The binder, a nanobody, covers a patch of loops and a short stretch of helix on its target, a pyridoxamine 5'-phosphate oxidase family protein from Microbacteriaceae. All structures and changes in binding described here are computed, not measured.

Target sequence: MTENTSDSSLQSRRETVHEIIGRASIAMLTTRTASGSLHARPLAIVTRDSEPSALYFFTGHPSEKTDELAAFPLVNVSISESKGYLSLTGSASVTRDAALIDELWNPGAEAWFEGGKIDPSVALIRVDLAAAEYWDTDKPAIAKAVEFVRGLTSDHEPDMGEHGTVTL

Starting binder: QVQLQESGGGLVQAGGSLRLSCAASGSTSGIYAMGWYRQAPGKQRELLASILSDGLTLYADSVKDRFTISRDNAKNTVYLQINSLKPEDTAVYYCNSIERVPGRGGKKYWGQGTQVTVSS

A model of the two together, with the target as the first chain:
Amino acid sequence: MTENTSDSSLQSRRETVHEIIGRASIAMLTTRTASGSLHARPLAIVTRDSEPSALYFFTGHPSEKTDELAAFPLVNVSISESKGYLSLTGSASVTRDAALIDELWNPGAEAWFEGGKIDPSVALIRVDLAAAEYWDTDKPAIAKAVEFVRGLTSDHEPDMGEHGTVTL
Amino acid sequence: QVQLQESGGGLVQAGGSLRLSCAASGSTSGIYAMGWYRQAPGKQRELLASILSDGLTLYADSVKDRFTISRDNAKNTVYLQINSLKPEDTAVYYCNSIERVPGRGGKKYWGQGTQVTVSS
């Protein structure tokens, strides 16, 4: 049985989603390739307090993932950590906004880019979150859903996704 | 393939100026960005300035008041004007490019460098 939810229960679910995000540091970002395959890679999560419905990831541009996002912006962001699992749906875009890069710049990004924050390959992936599903470690068969920006409702089953293949 | 050739280095007295040039040749239509780095003896290479294909320029804080990057698209050449030179600007200056390869990401190319020596 799905729970009947109130505004306070929905607020509690959003808080849980943000707690999972904050603990994880790293997420798998899944994109769609030109051939229609799904491709995923670990990226460090960057959040911005003023935008609780967005996630950011530093990345190199140009790159395969930024080309894929330009062609098909719908993504999944998934997290598996000690207290739960999280699947986020959203729409991604790539920005080189210098003020935003400067605001979000951190030691992890510094280590990644030889030229620092002015390296022309620096870009941010912004994911505008639409919906979340999460599973507590004590009740993993029961999904809890949250809408962020739109009234997105999906019937779902947990799909524990394929591992990244070693064949290329 | 992109080939980069730097020129314009040399010996200059403190307070002086030089204009460095970087001519790009070969398959240049995919260039996303060009930039200038320098490497002084015993130090790590550092990015000084970049110019992107859309014309955006980026500068390291340490040089933004003295250095200016510009481009001549007709000549596929990028320039670095370096003013008010100090002995600590002595280094080998390298041109760099990033080429966008559709569907395959980016590829970096480097020139062989040009020496700038600033005497006191």

Numbering is sequential along each chain and follows no antibody scheme. The patch offers nonpolar surface at Pro62, Ile118 and Pro120, and charges at Glu64, Asp67, Arg96, Glu114 and Asp119. The binder meets it with its framework and three variable loops, CDR1 to CDR3. Each variant is made from the running best and compared with it. Mutated residues are always the binder's, and the partners they touch are the target's.

Q: Arg100 in CDR3 rests on Pro62 and forms a salt bridge with Asp67. Before Arg100 to His goes on an order sheet, does it hurt binding?

A: No, it is predicted to help, and it is carried forward. His100 lies against both partners and hydrogen-bonds to Asp67, as the backbone of binder Gly103 now does too. The shorter side chain may let the loop settle around Asp67.

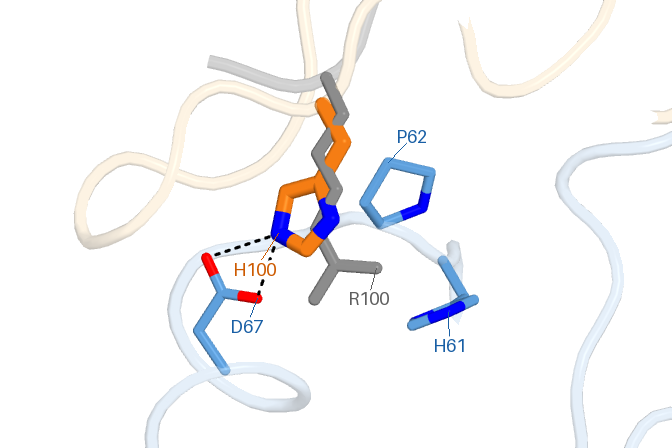
Arg100 to His, with the old side chain gray, the new one orange, and target His61, Pro62 and Asp67 blue. These views use one predicted model apiece and draw its polar contacts as dashes; only those that persist from model to model count as bonds in the text.

Q: Arg104 in CDR3 only grazes Glu64 and Asp67. Could Arg104 to Ser weaken the interaction?

A: Unlikely; predicted binding stays similar, and the running best stands. Ser104 still brushes Glu64, and the arginine's charge apparently contributes little.

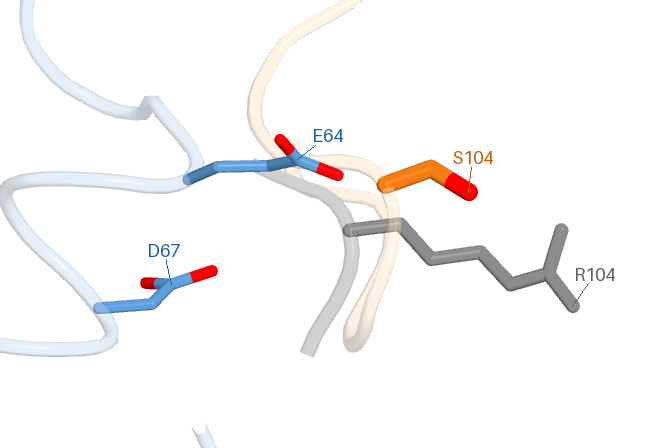
Arg104 to Ser, near target Glu64 and Asp67.

Q: In CDR2, Ser50 sits against Pro120 and Leu58 against Ile118. Is the variant with Ser50 to Tyr and Leu58 to Phe a stronger binder?

A: No, it is modelled as weaker. Both rings keep those partners, but binder Ala33 and Leu52 lose Pro120, and binder Leu47 loses Asp119. The added bulk probably props the surfaces apart.

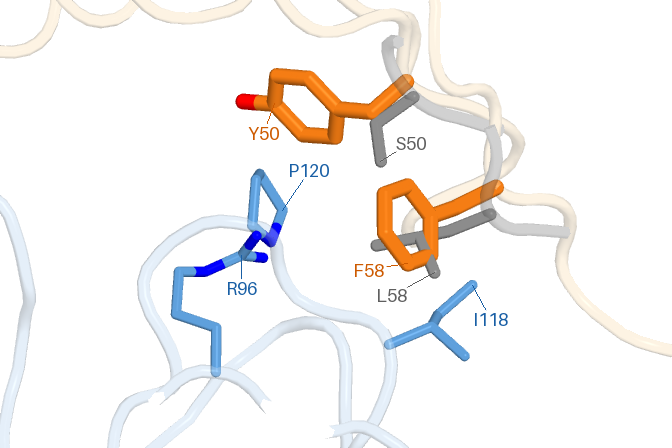
Ser50 to Tyr and Leu58 to Phe, near target Ile118 and Pro120.

Q: Tyr32 in CDR1 contacts His61 and Pro62 and hydrogen-bonds to Arg96, while the Gly105 backbone in CDR3 bonds to Asp67. Do Tyr32 to Trp and Gly105 to Leu strengthen binding?

A: No, predicted binding gets much weaker. Trp32 spreads over His61, Pro62, Arg96 and Pro120, while Leu105 only skims the target. Both hydrogen bonds vanish, which may outweigh the extra nonpolar contact.

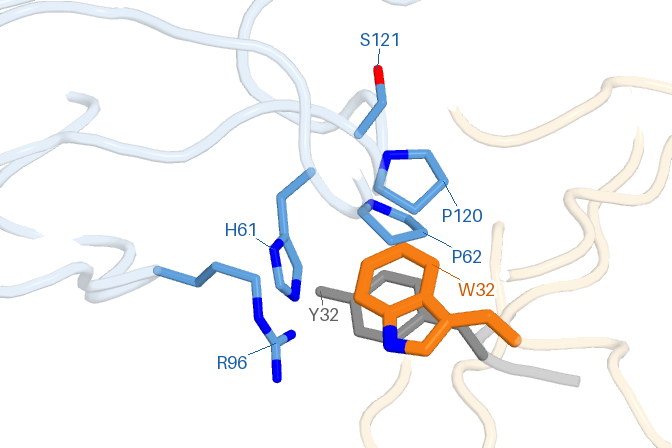
Tyr32 to Trp, near target His61, Pro62, Arg96 and Pro120.

Q: Ser50 and Leu58 meet Pro120 and Ile118, Tyr59 in CDR2 grazes Ile118, and Pro102 in CDR3 grazes Asp67. Would Ser50 to Phe, Leu58 to Val, Tyr59 to Phe and Pro102 to Arg strengthen the grip?

A: No, the modelled grip weakens. Each position keeps its partner, but binder Leu47 again loses Asp119 and Leu52 loses Pro120. A ring at position 50 is the recurring suspect, though this variant does not isolate it.

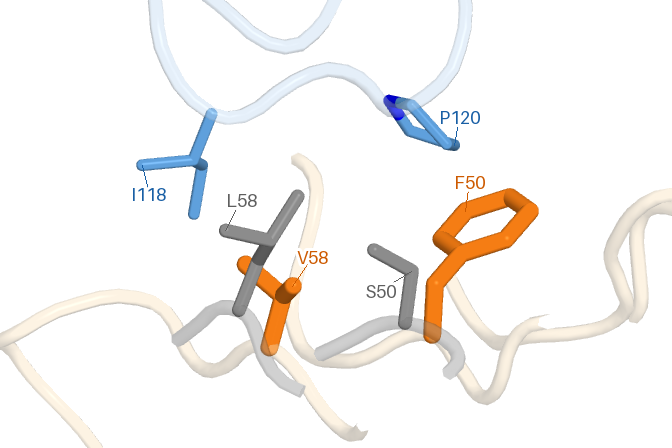
Ser50 to Phe and Leu58 to Val, near target Ile118 and Pro120.

Q: Leu52 in CDR2 contacts Arg96 and Pro120. In CDR3, Ile98 contacts Pro62, and the Gly103 and Gly105 backbones bond to Asp67. Do Leu52 to Tyr, Ile98 to Phe, Gly103 to Leu and Gly105 to Ser hurt binding?

A: Yes, predicted binding suffers badly. Tyr52 adds a hydrogen bond to the Pro120 backbone and Phe98 reaches Ser121, but Ser105 lets go of Asp67 and binder Gly106 loses its backbone bond to Pro62. A disturbed CDR3 may cost more than the additions return.

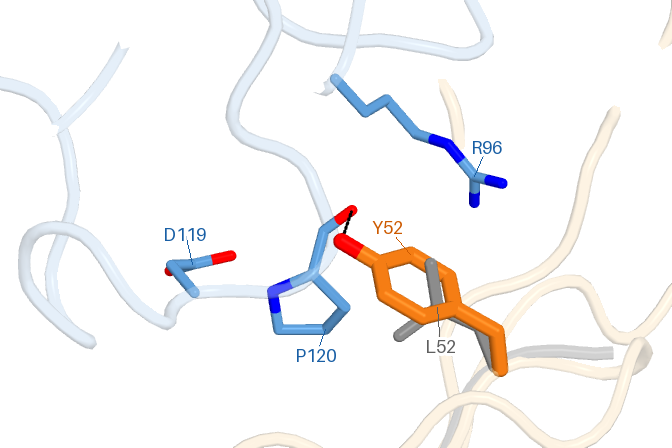
Leu52 to Tyr, near target Arg96 and Pro120, with the old binder laid onto the new pose.

Q: Tyr59 brushes Ile118, Arg104 brushes Glu64 and Asp67, and Gly103 and Gly105 bond to Asp67. Could Tyr59 to Pro, Gly103 to Arg, Arg104 to Lys and Gly105 to His weaken the interaction?

A: Yes, they are expected to weaken it. Arg103 keeps its backbone bond, but His105 does not, and binder Leu52 slips off Pro120. Those losses may matter, though no single mutation can be blamed.

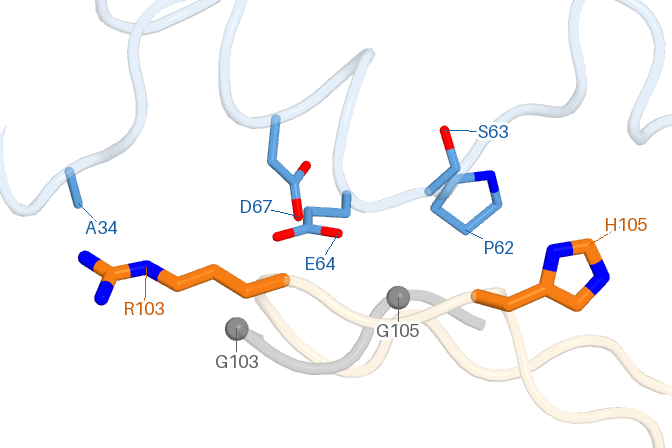
Gly105 to His and Gly103 to Arg, near target Ser63, Glu64 and Asp67, with the old binder overlaid on the new pose.

Q: Arg104 makes only glancing contact with Glu64 and Asp67. Is the Arg104 to Pro variant a stronger binder than the running best?

A: No, it is computed to be weaker. Binder Gly103 and Gly105 both lose their bonds to Asp67, although binder Lys108 gains a salt bridge to Asp119. Since serine is tolerated here, proline's rigid backbone probably bends the loop unfavorably.

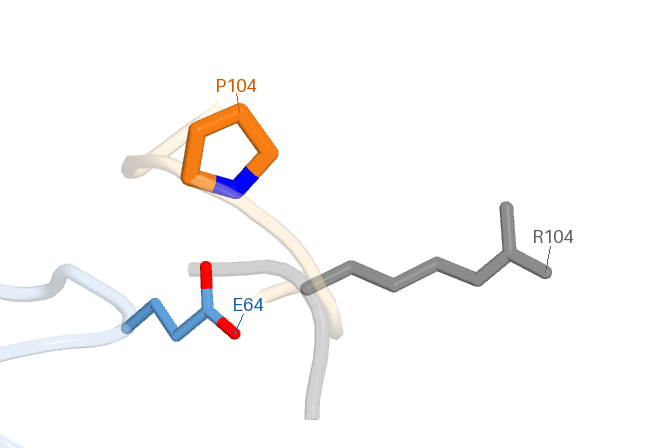
Arg104 to Pro, near target Glu64, with the old binder overlaid on the new pose.

Q: Tyr32 engages His61, Pro62 and Arg96, and Gly106 bonds backbone to backbone with Pro62. Leu56 in CDR2 skims Arg96, as Arg104 does Glu64 and Asp67. Do Tyr32 to His, Leu56 to Asp, Arg104 to Lys and Gly106 to Phe strengthen binding?

A: No, predicted binding falls sharply. His32 trades His61 and Arg96 for a bond to the Pro120 backbone. Phe106 lies against Pro62 and Ser121 without the backbone bond, and binder Gly105 loses Asp67. Loosening two loops at once may explain the drop.

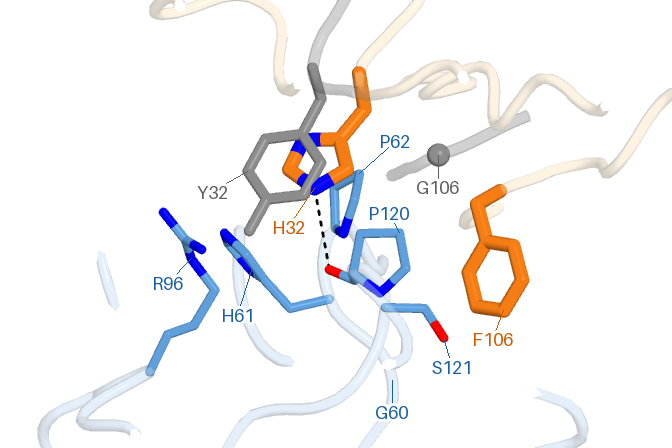
Tyr32 to His and Gly106 to Phe, near target His61, Pro62, Arg96, Pro120 and Ser121.

Q: Leu52 rests on Arg96 and Pro120, while Lys108 in CDR3 has no lasting partner. Would Leu52 to Phe and Lys108 to Arg strengthen the grip?

A: Yes, the modelled grip tightens, and both mutations are carried forward. Phe52 keeps both partners, and Arg108 forms a salt bridge with Asp119 and a hydrogen bond to Ser121. A flat ring suits proline and arginine surfaces, and arginine's broad tip can serve two acceptors, so either mutation could contribute.

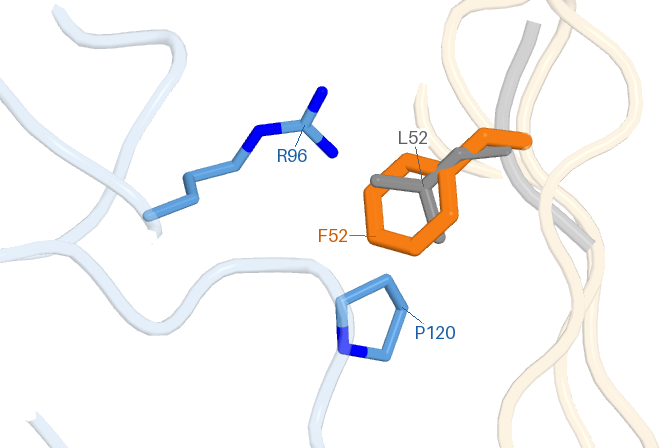
Leu52 to Phe, near target Arg96 and Pro120.

Q: Tyr32 lies against His61 and Pro62 and hydrogen-bonds to Arg96. Before Tyr32 to Trp is ordered on its own, does it hurt binding?

A: Yes, binding is predicted to suffer. Trp32 touches all three residues but makes no hydrogen bond, suggesting that tyrosine's size and hydroxyl fit this spot better.

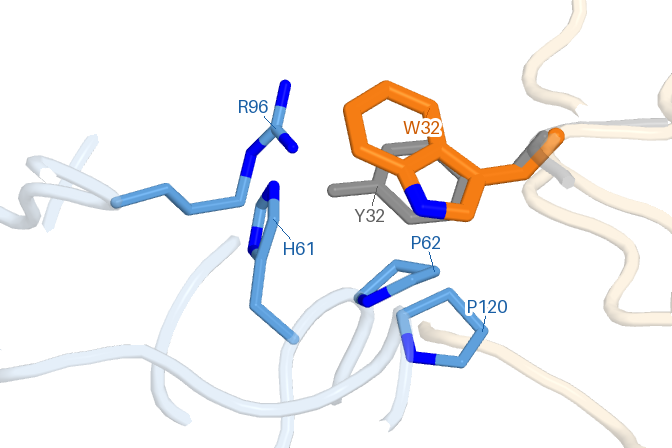
Tyr32 to Trp, near target His61, Pro62 and Arg96.

Q: In the running best, neither Leu56 nor Thr57 in CDR2 touches the target consistently. Could Leu56 to Asp and Thr57 to Lys weaken the interaction?

A: Unlikely; computed binding stays similar, so the running best is unchanged. Asp56 gains a salt bridge with Arg96, while Lys57 stays free. The bridge may only repay the cost of stripping water from its charges.

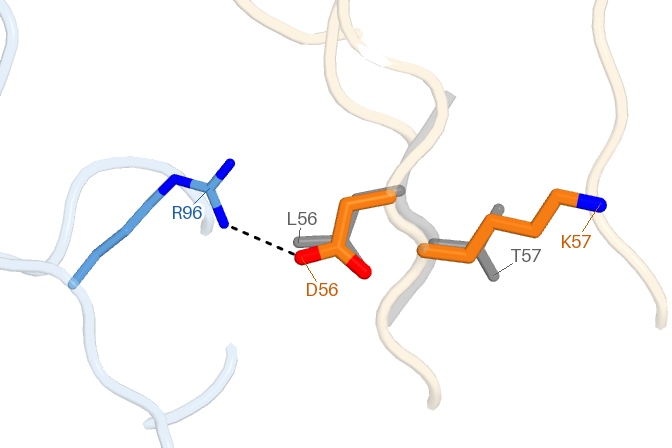
Leu56 to Asp and Thr57 to Lys, near target Arg96.

Q: The backbones of Gly105 and Gly106 bond to Asp67 and Pro62 respectively. Is the variant with Gly105 to Leu and Gly106 to Ser a stronger binder?

A: No, it is predicted to be weaker. Ser106 still bonds to the Pro62 backbone, but Leu105 finds no partner and binder Ile98 leaves Pro62. The unreplaced hydrogen bond at position 105 is a plausible cause.

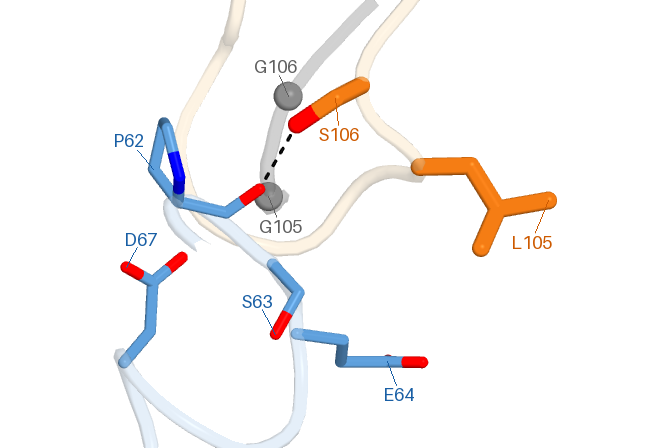
Gly106 to Ser and Gly105 to Leu, near target Pro62, Ser63, Glu64 and Asp67.

Q: Tyr32 engages His61, Pro62 and Arg96, Phe52 covers Arg96 and Pro120, Tyr59 skims Ile118, and Gly105 bonds to Asp67. Do Tyr32 to His, Phe52 to Asn, Tyr59 to Leu and Gly105 to Glu strengthen binding?

A: No, modelled binding gets far weaker. His32 again loses His61 and Arg96, and Asn52 hardly reaches its partners. Glu105 bonds to the Glu64 backbone but sits near that residue's negative charge. Lost packing and repulsion could both contribute.

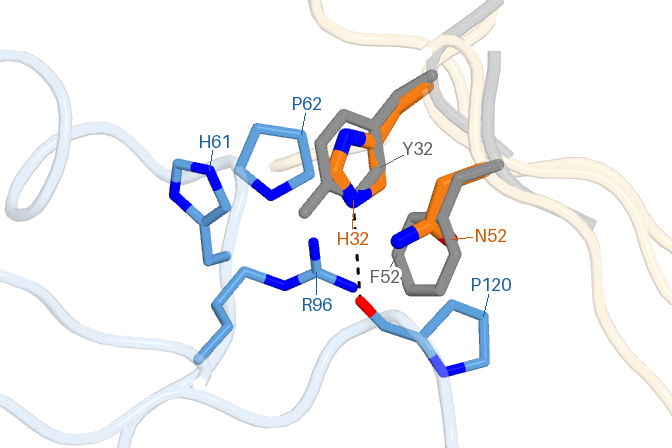
Tyr32 to His and Phe52 to Asn, near target His61, Pro62, Arg96 and Pro120.

Q: Leu56 and Thr57 lack steady partners, Glu99 in CDR3 grazes Pro62, and Gly105 bonds to Asp67. Would Leu56 to Asp, Thr57 to Lys, Glu99 to Val and Gly105 to Asp strengthen the grip?

A: Yes, predicted binding strengthens, and all four are carried forward. Asp56 pairs with Arg96, while Lys57 and Val99 stay off the target. Asp105 gives up Asp67 to lie against Ser63 and bond to the Glu64 backbone, which the backbone of binder Arg104 now also engages. As the first two mutations were neutral by themselves, the gain probably involves Val99 or Asp105, perhaps by reseating CDR3.

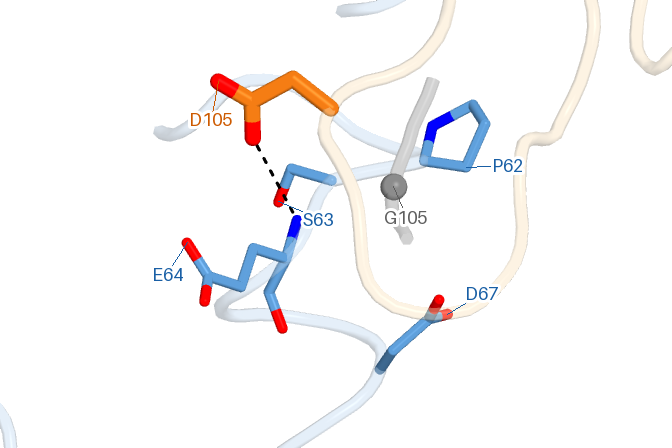
Gly105 to Asp, near target Pro62, Ser63, Glu64 and Asp67.

Q: Tyr32 contacts His61 and Pro62, Leu58 contacts Ile118, Pro102 brushes Asp67, and Gly106 bonds to Pro62. Do Tyr32 to Gln, Leu58 to Ile, Pro102 to Phe and Gly106 to Tyr hurt binding?

A: Yes, computed binding suffers greatly. Phe102 settles on Asp67 and Tyr106 adds Gly60 and Ser121, but Gln32 loses His61 and binder Ile98 loses Pro62. Removing Tyr32 is a likely factor, though the contacts do not fully explain so large a fall.

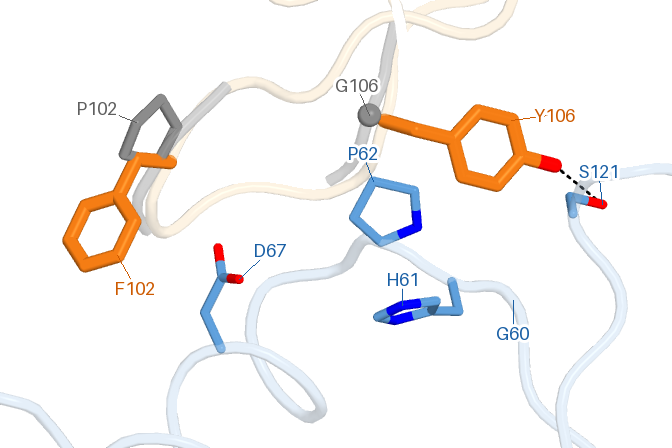
Gly106 to Tyr and Pro102 to Phe, near target Gly60, Pro62, Asp67 and Ser121.

Q: Ser50 sits against Pro120. Could Ser50 to Leu weaken the interaction?

A: Yes, it is expected to weaken it severely. Leu50 still meets Pro120, but binder Ala33 loses Pro120, Leu47 loses Gly115, and Arg45 loses its salt bridge with Glu114. There seems to be room for only a small side chain, which also fits the tyrosine and phenylalanine variants.

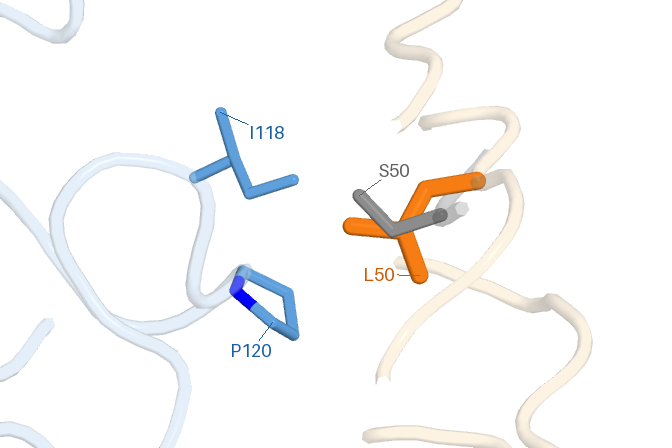
Ser50 to Leu, near target Ile118 and Pro120.

Q: Gly106 shares a backbone hydrogen bond with Pro62. Is the Gly106 to Gln variant a stronger binder than the running best?

A: No, it is predicted to be about equivalent and is not kept. Gln106 retains that bond and adds others to the His61 and Pro62 backbones, while binder Ile98 loses Pro62 and Asp105 loses Ser63. Gains and losses seem to cancel.

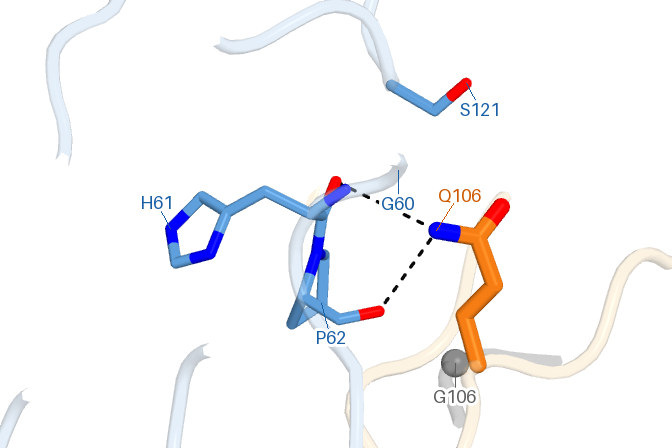
Gly106 to Gln, near target Gly60, His61, Pro62 and Ser121.

The overall best design carries Leu52 to Phe, Leu56 to Asp, Thr57 to Lys, Glu99 to Val, Arg100 to His, Gly105 to Asp and Lys108 to Arg. It is predicted to bind far better than the start, with a confidently modelled interface.

Final binder: QVQLQESGGGLVQAGGSLRLSCAASGSTSGIYAMGWYRQAPGKQRELLASIFSDGDKLYADSVKDRFTISRDNAKNTVYLQINSLKPEDTAVYYCNSIVHVPGRDGKRYWGQGTQVTVSS

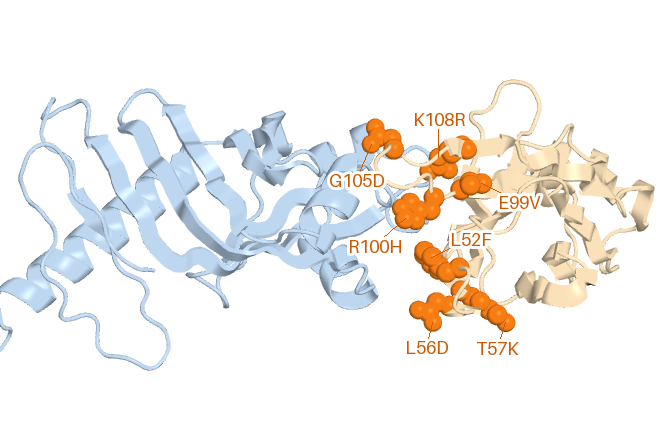
The final complex, with the target pale blue, the binder pale orange and the mutated side chains as orange spheres.

The predictions favor a binder that fits closely around the target's Pro62 and Pro120. That means tyrosine at binder position 32 against His61 and Pro62, small residues at 33 and 50 against Pro120, and nonpolar side chains at 47, 52, 58 and 98. Around this core they favor histidine at 100 facing Asp67, and a CDR3 that hydrogen-bonds to the Pro62 and Glu64 backbones, as it does with aspartate at 105 and glycine or glutamine at 106. Complementary charges complete the interface: binder Arg45 and Arg108 meet Glu114 and Asp119, and binder Asp54 and Asp56 meet Arg96, though an extra salt bridge need not help by itself. The predictions argue against bulk at 50, replacing Tyr32, proline at 104, and mutations that remove CDR3 hydrogen bonds without supplying new ones.